# Fitting a minibinder to a uracil DNA glycosylase superfamily protein

An arginine, set among the prolines of a long loop, marks one edge of this binding site, which also spans a helix and a strand. The target is a uracil DNA glycosylase superfamily protein from Nitrosovibrio sp. Nv17, possibly a single domain of it. Every structure and binding outcome here comes from computation rather than experiment.

The target sequence: MGLTRHQFPTNSARAPPAPEKVVRALADLSGEIVVPHGASAANALGLTRQVPIREVCLTSGRTRKLKLGRLEELMKYAPRWMLVLGTRPAGAAVRALAWIGPTHADASLASLHRTLPRSEWQALTSARATLPGWMARAIGKEAARD

The starting minibinder, with 65 residues and three helices: MNMEFFLSQIGYLIEAGQEAKREGYSNEDVRLFAKAIEILTEATTMEEAERLFEELVKKLKKRLQ

Computed backbone of the complex, before any changes:
């Protein structure tokens, strides 16, 4: 275990890992849940063409900024319901819907119903009881069209 | 000692923490590695980082003996 000061290199023999790798490792070691921000989730699911902000993720832990030289990553606290199903497409769908909001939820859910794998759509509908009322209602409304 | 030196240790801390987890160390012990990484990425001054990091390294050595 070479963690003492005199065992560490004195200068950049080893660059720090990329921010997303550090955040993932931190989540693994701390037991914290970390997932992409809702805007990134919406972009990944084809629900928006807006360019996502890669320097922001959601966490079950405290809001904090990680500084990795000139690079920064904002870890932003999110309530448990926003973190359900983790990085699965169904989990990304929850965060995407939260970011999009209720006004455009119906159109987004119609798209998700068509594009998500069946198992992921089913996971989303099964989780709806844990979600805010407007979101659960919107999901239930679209699911009734099966 | 400078912040670039501390940042260069992040990869080492990740590897050490992940190995401790694989070796079956308690969640409390593994979380100390996460704490060390947080100190290195969140510290505002070199003096604060140095003091807190050395304290955690001492604690880790005791727990991993």
């Amino acid at each position: 275990m070479g963690l003492t000061r005199h065992q560490f290199p004195t200068n950049s023999a080893r660059a720090p890992p990329a921010p997303e790798k550090v955040v993932r490792a931190l989540a693994d070691l701390s037991g914290e849940i970390v997932v992409p921000h809702g805007a990134s989730a919406a972009n990944a699911l084809g629900l928006t063409r807006q360019v996502p902000i890669r320097e922001v993720c959601l966490t079950s832990g405290r809001t904090r900024k990680l500084k990795l030289g000139r690079l920064e990553e904002l870890m932003k606290y999110a309530p448990r319901w926003m973190l359900v199903l983790g990085t699965r497409p169904a989990g990304a769908a929850v965060r995407a819907l939260a970011w999009i909001g209720p006004t455009h939820a119906d159109a987004s859910l119609a798209s998700l119903h068509r594009t998500l794998p069946r198992s992921e759509w089913q996971a989303l509908t099964s989780a709806r009881a844990t979600l805010p009322g407007w979101m659960a209602r919107a999901i239930g409304k679209e699911a009734a069209r099966d | 000692m400078n912040m670039e030196f501390f940042l260069s240790q992040i990869g080492y801390l990740i590897e050490a923490g992940q190995e401790a987890k694989r070796e079956g160390y308690s969640n409390e012990d593994v979380r100390l590695f996460a704490k060390a990484i947080e100190i290195l990425t969140e510290a505002t001054t070199m003096e604060e980082a140095e003091r807190l990091f050395e304290e955690l390294v001492k604690k880790l050595k005791k727990r991993l003996q």

That arginine, target R14, forms a salt bridge with E15 on the binder's first helix. On the second helix, binder V30, A34 and I37 cover the target helix around L26 and L29, while E38 and E42 pair with target R62 and R64. Each step makes substitutions in the current lead, initially this design.

## The first helix and the target's loops

Does Y12F/E15K/F53V send predicted binding up, down, or leave it flat? Down. Binder E15 gives way to a lysine that cannot pair with target R14, and the salt bridge disappears. Binder F12 only grazes target T4, R5 and F8, and position 53 stays off the interface. The charge reversal is a plausible cause, though it is not tested alone.

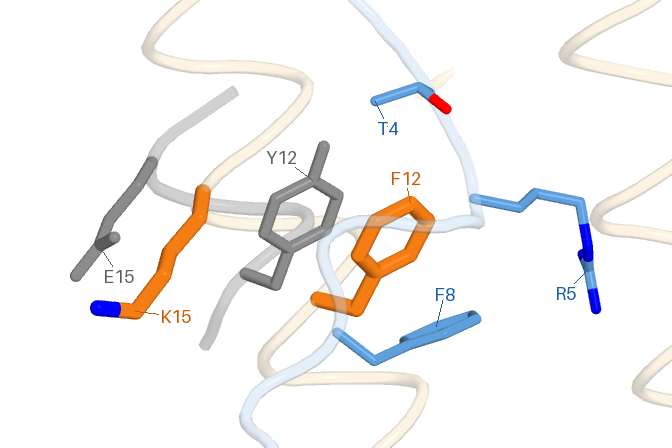
Binder Y12F/E15K near target T4, R5 and F8, with the old binder laid onto the new pose, old side chains gray, new ones orange and target residues blue. In every panel, a dashed line is a polar contact in that particular model; a bond that most other predictions lack is treated as absent in the text.

Would Q9L/E19N make the binder better or worse? Neither, by prediction. Binder Q9 rests against target P9, whereas the leucine leans on neighboring F8, a reasonable partner for a nonpolar side chain. Position 19 holds no lasting contact in either form. One loop contact seems to stand in for another, and the lead is unchanged.

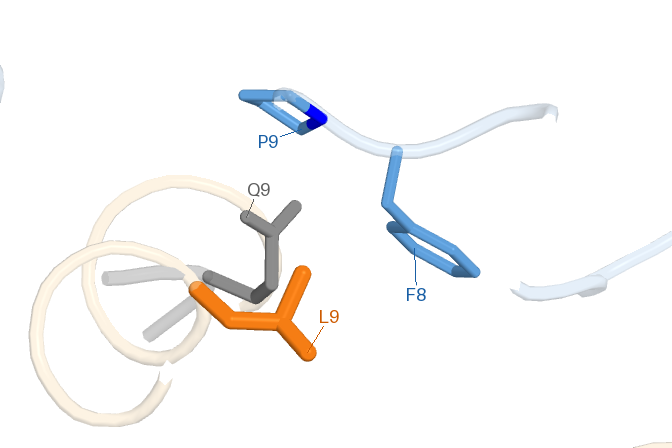
Binder Q9L beside target F8 and P9.

How does Y12F/E50K compare with the current lead? It probably matches it in predicted binding. Without its hydroxyl, the binder's ring at 12 settles against target R14, which the tyrosine only brushes. Position 50, on the third helix, stays clear of the target. The closer fit brings no evident benefit, and neither substitution is kept.

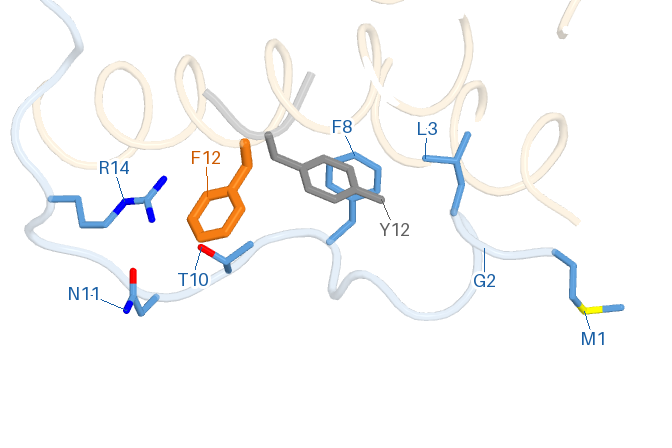
Binder Y12F among target residues including F8, T10, N11 and R14.

Up, down, or flat: where does S8Q/Q18K take modelled binding? Down. The small binder S8 sits against target R14, but the longer glutamine hardly meets it. Position 18 only skims the target helix before and after. Farther away, binder E42 loses its salt bridge to target R64, so the cost may be spread across the interface.

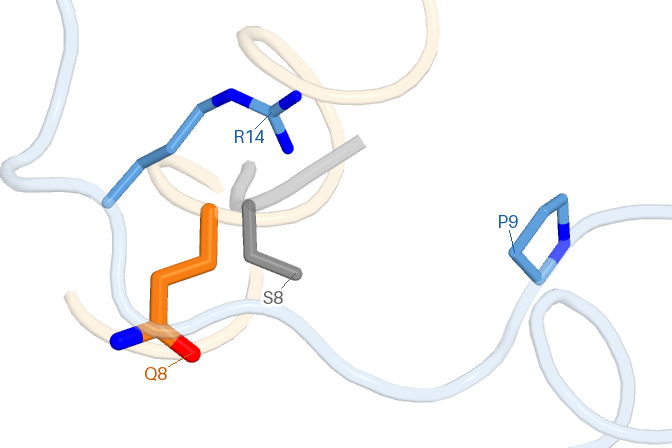
Binder S8Q with target P9 and R14.

With L7F/L64M, is the binder expected to be worse at holding the target, or better? Worse. Binder L7 lies against target L68, a natural pairing of leucines. The bulkier phenylalanine meets target P16, K67 and G69 instead, while binder position 64 remains out of contact. Reaching new neighbors may not repay the loss of a well-matched hydrophobic partner.

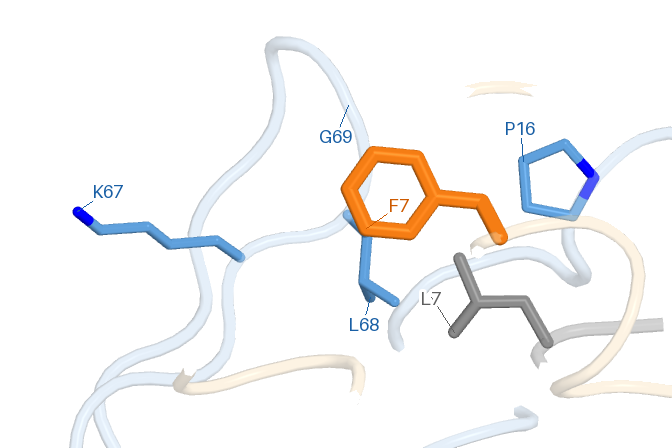
Binder L7F with target P16, K67, L68 and G69.

## The arginines by the target's strand

How does S8Q/Q9Y/E38M fare against the current lead? It probably falls short in computed binding. Methionine at binder position 38 still touches target L26 and removes an acid from beside target E32, but it cannot form the glutamate's salt bridges to R62 and R64. Binder Q8 and Y9 merely brush the long loop, and the pose shifts. Losses on either binder helix could be responsible.

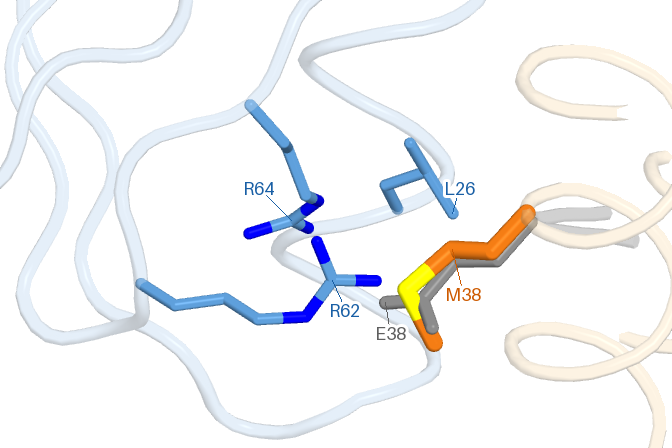
Binder E38M with target L26, R62 and R64.

With E38D/E42K/E50A, is predicted binding up, down, or flat? Down. The shorter binder D38 still pairs with target R62 and R64 but no longer reaches L26. Binder K42 gives up the glutamate's salt bridges and places a positive charge near target R62, while position 50 makes no contact. Repulsion likely contributes, perhaps along with the lost packing.

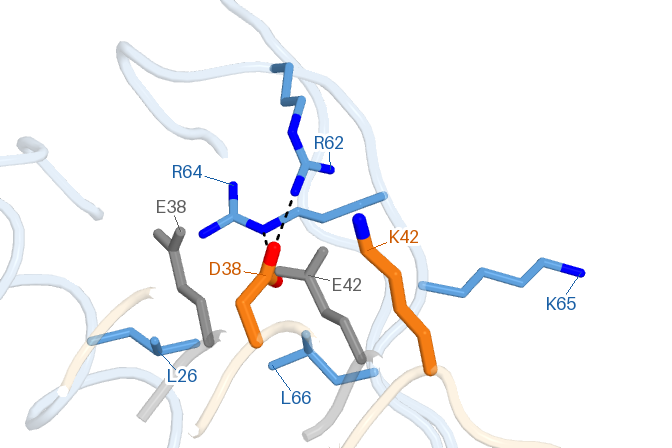
Binder E38D/E42K with target L26, R62, R64, K65 and L66.

## Along the target's helix

Would E4P/Y12K/I14K leave the binder better or worse off? Worse, in the model. Binder I14 offers target A25 a nonpolar surface; the lysine keeps that contact but also lies against target K21, another positive residue. Binder K12 engages target P9 and R14 and hydrogen-bonds to the S12 backbone, while binder P4 grazes target P16. The pose shifts, and binder K21 loses its salt bridge to target D28. The new loop contacts apparently do not compensate.

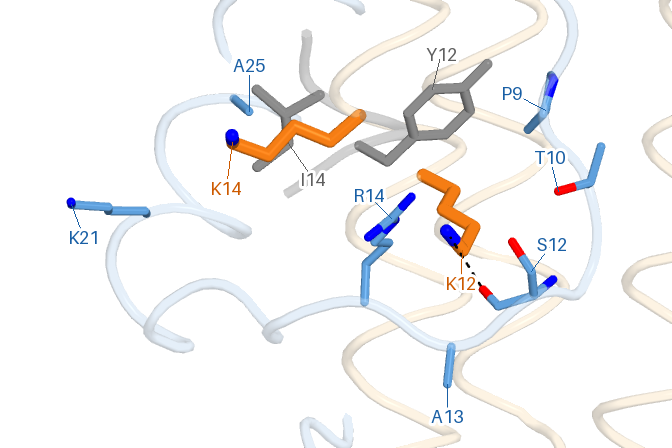
Binder Y12K/I14K near target P9, S12, R14, K21 and A25, with the old binder laid onto the new pose.

How does K21L/I37L measure up to the current lead? It is predicted to underperform. Binder K21 holds target D28 through a salt bridge and a hydrogen bond to its backbone, and a leucine side chain can supply neither. Binder L37 still covers target L26, though binder I10 parts from target V22. The missing polar link is the most visible explanation, but it is not isolated.

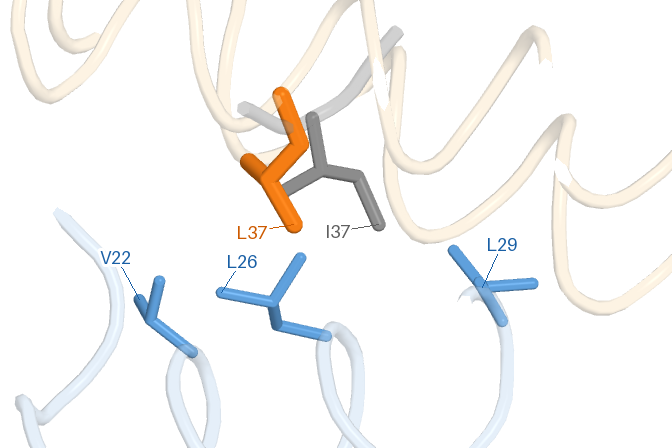
Binder I37L with target V22, L26 and L29.

Does G17K/I37K move computed binding up, down, or not at all? Down, by a large margin. The binder can no longer be placed reliably on the target, so its new contacts are unknown. In the lead, binder G17 lies just within reach of target L29, and I37 rests on target L26. Long, charged lysines probably fit poorly against these leucines.

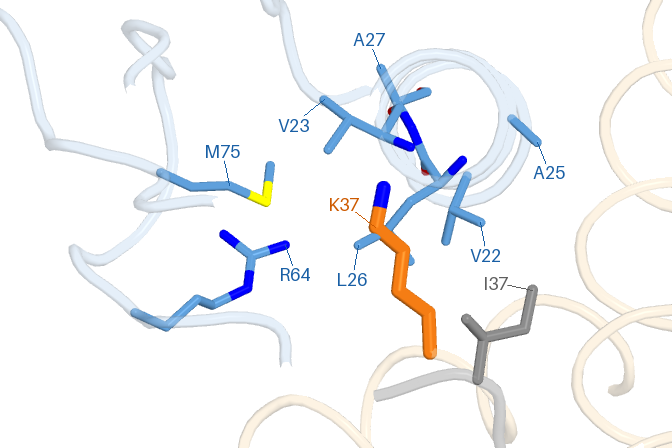
Binder I37K laid onto the earlier design's pose, near target residues including V22, A25, L26 and R64.

Should L7N/A34V/E42P bind better or worse? Far worse, by prediction. Again no trustworthy arrangement emerges. Asparagine removes the binder's hydrophobic partner for target L68, and valine adds bulk facing target L29 and S30. Proline removes an acid that pairs with target R62 and R64, and it can also disrupt a helix. Any of these could contribute.

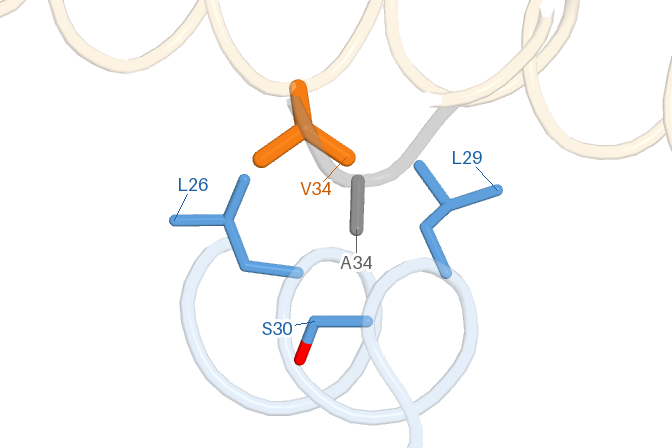
Binder A34V with target L26, L29 and S30.

Where does A34I/E42D/V57M stand relative to the current lead? Probably below it in modelled binding. Binder I34 still meets target L29 and S30, but the shorter D42 loses the arginine salt bridges and only skims target K67. Position 57 stays off the interface. Binder K21, R31 and E38 also lose contacts along the target helix, which could reflect crowding by the isoleucine. The starting design remains the lead.

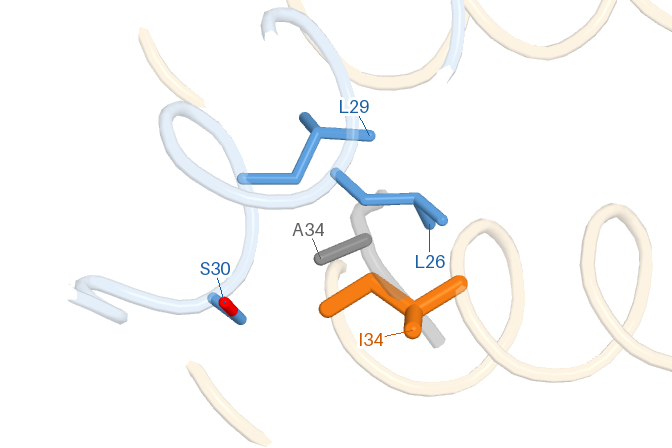
Binder A34I with target L26, L29 and S30.

## The edges of the interface

Up, down, or flat: what does M3E/E4R/R31K do to predicted binding? Up. Binder positions 3 and 4 have no persistent target partner before or after, and K31 rests on target S30 just as the arginine does. The contacts do not explain the gain. All three substitutions carry forward in the new lead.

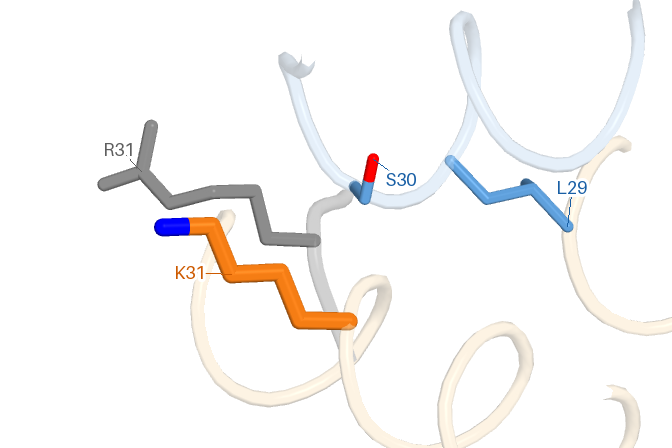
Binder R31K with target L29 and S30.

Would adding F6L/I39K yield a worse binder for this target or a better one? Better, as computed. Binder F6 has no regular contact with the target, and the smaller leucine only brushes target K67 and G69. Position 39 stays out of contact. The pose shifts, however: binder E3 meets target G69, and Y12 lies against target P9 and hydrogen-bonds to its backbone. Meanwhile binder F5, L7 and I10 let go of target P9, P16 and P17, respectively. The benefit may come indirectly from this reseating, and both substitutions join the lead.

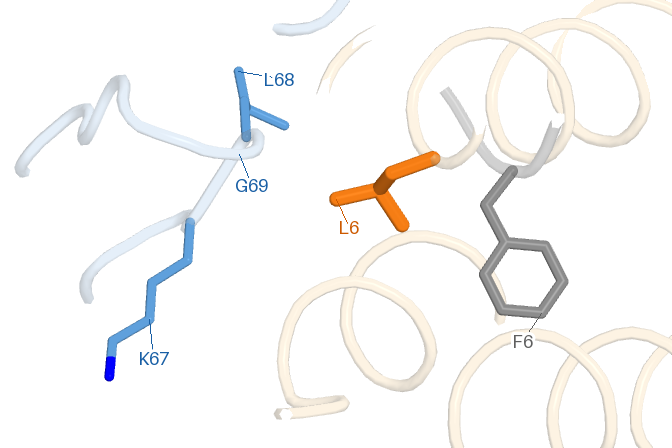
Binder F6L near target K67, L68 and G69, with the old binder laid onto the new pose.

How does R4E/K31R/M46P compare with the current lead? It is expected to bind about equally well. Binder R4 now rests against target P16, which glutamate scarcely reaches. Either side chain at 31 meets target S30, and position 46 makes no contact. Since this step undoes two earlier substitutions at no clear cost, neither R4 nor K31 appears essential in this pose. The lead stays as it is.

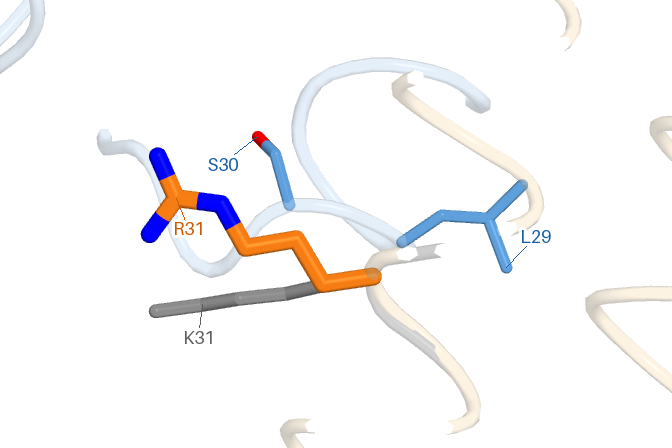
Binder K31R with target L29 and S30.

Is predicted binding up, down, or flat after Y25N/K31L/K61V? Flat. Binder Y25, in the loop after the first helix, lies against target H6 and hydrogen-bonds to the backbone of T4 and H6. Asparagine loses all of this, and binder A16 and A20 also release H6. Binder L31 keeps the contact with target S30, while position 61 trades target F8 for L3. The contacts leave it unclear why these losses cost so little, and the substitutions are not kept.

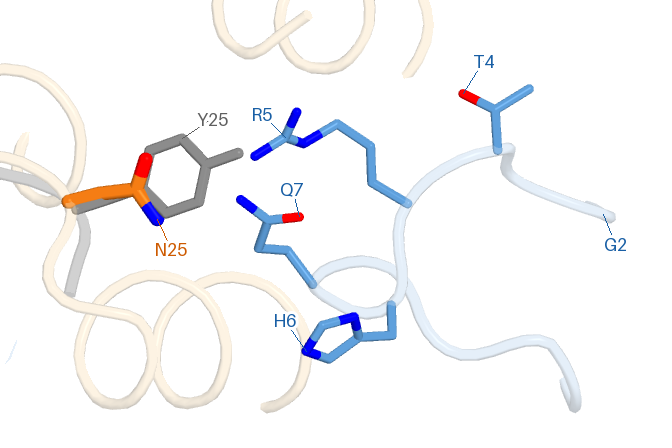
Binder Y25N with target G2, T4, R5, H6 and Q7.

## The whole interface

The best design overall carries M3E/E4R/F6L/R31K/I39K. It is predicted to bind far better than the start, and its interface is modelled with confidence.

Its sequence: MNERFLLSQIGYLIEAGQEAKREGYSNEDVKLFAKAIEKLTEATTMEEAERLFEELVKKLKKRLQ

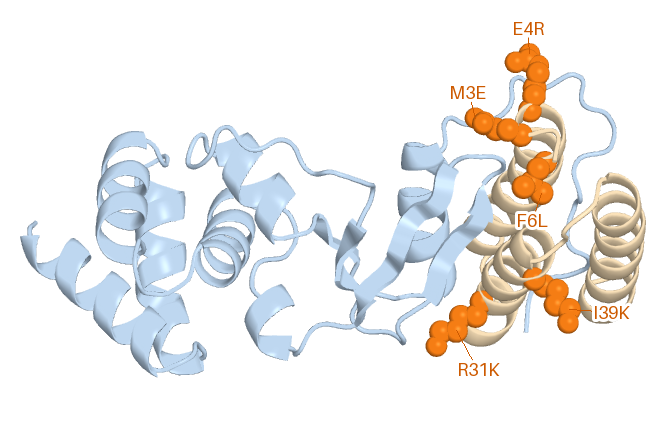
The final complex, with the target pale blue, the binder pale orange and side chains that differ from the start as orange spheres.

The predictions favor a nonpolar face against the target helix: binder I10 and I14 at target V22 and A25, I37 at target L26, and V30 and a small A34 at target L29. Around it they favor complementary charges, with binder E15 for target R14, K21 for target D28, and E38 for target R62 and R64. Glutamate also looks safest at binder position 42, since every variant replacing it is predicted to fare worse, although it is not among the final contacts.

The start of the target's long loop appears more tolerant. Binder Y12, Y25 and the end of the third helix gather around target H6, F8 and P9, yet some of those contacts can go at little predicted cost. The gains themselves come with substitutions at or beyond the edge of the interface.

Because substitutions always arrive in groups, these preferences are inferences. The predictions argue against lysines facing the target's leucines, reversed or missing charges at the salt bridges, extra bulk at binder positions 7, 8 and 34, and proline in the second helix.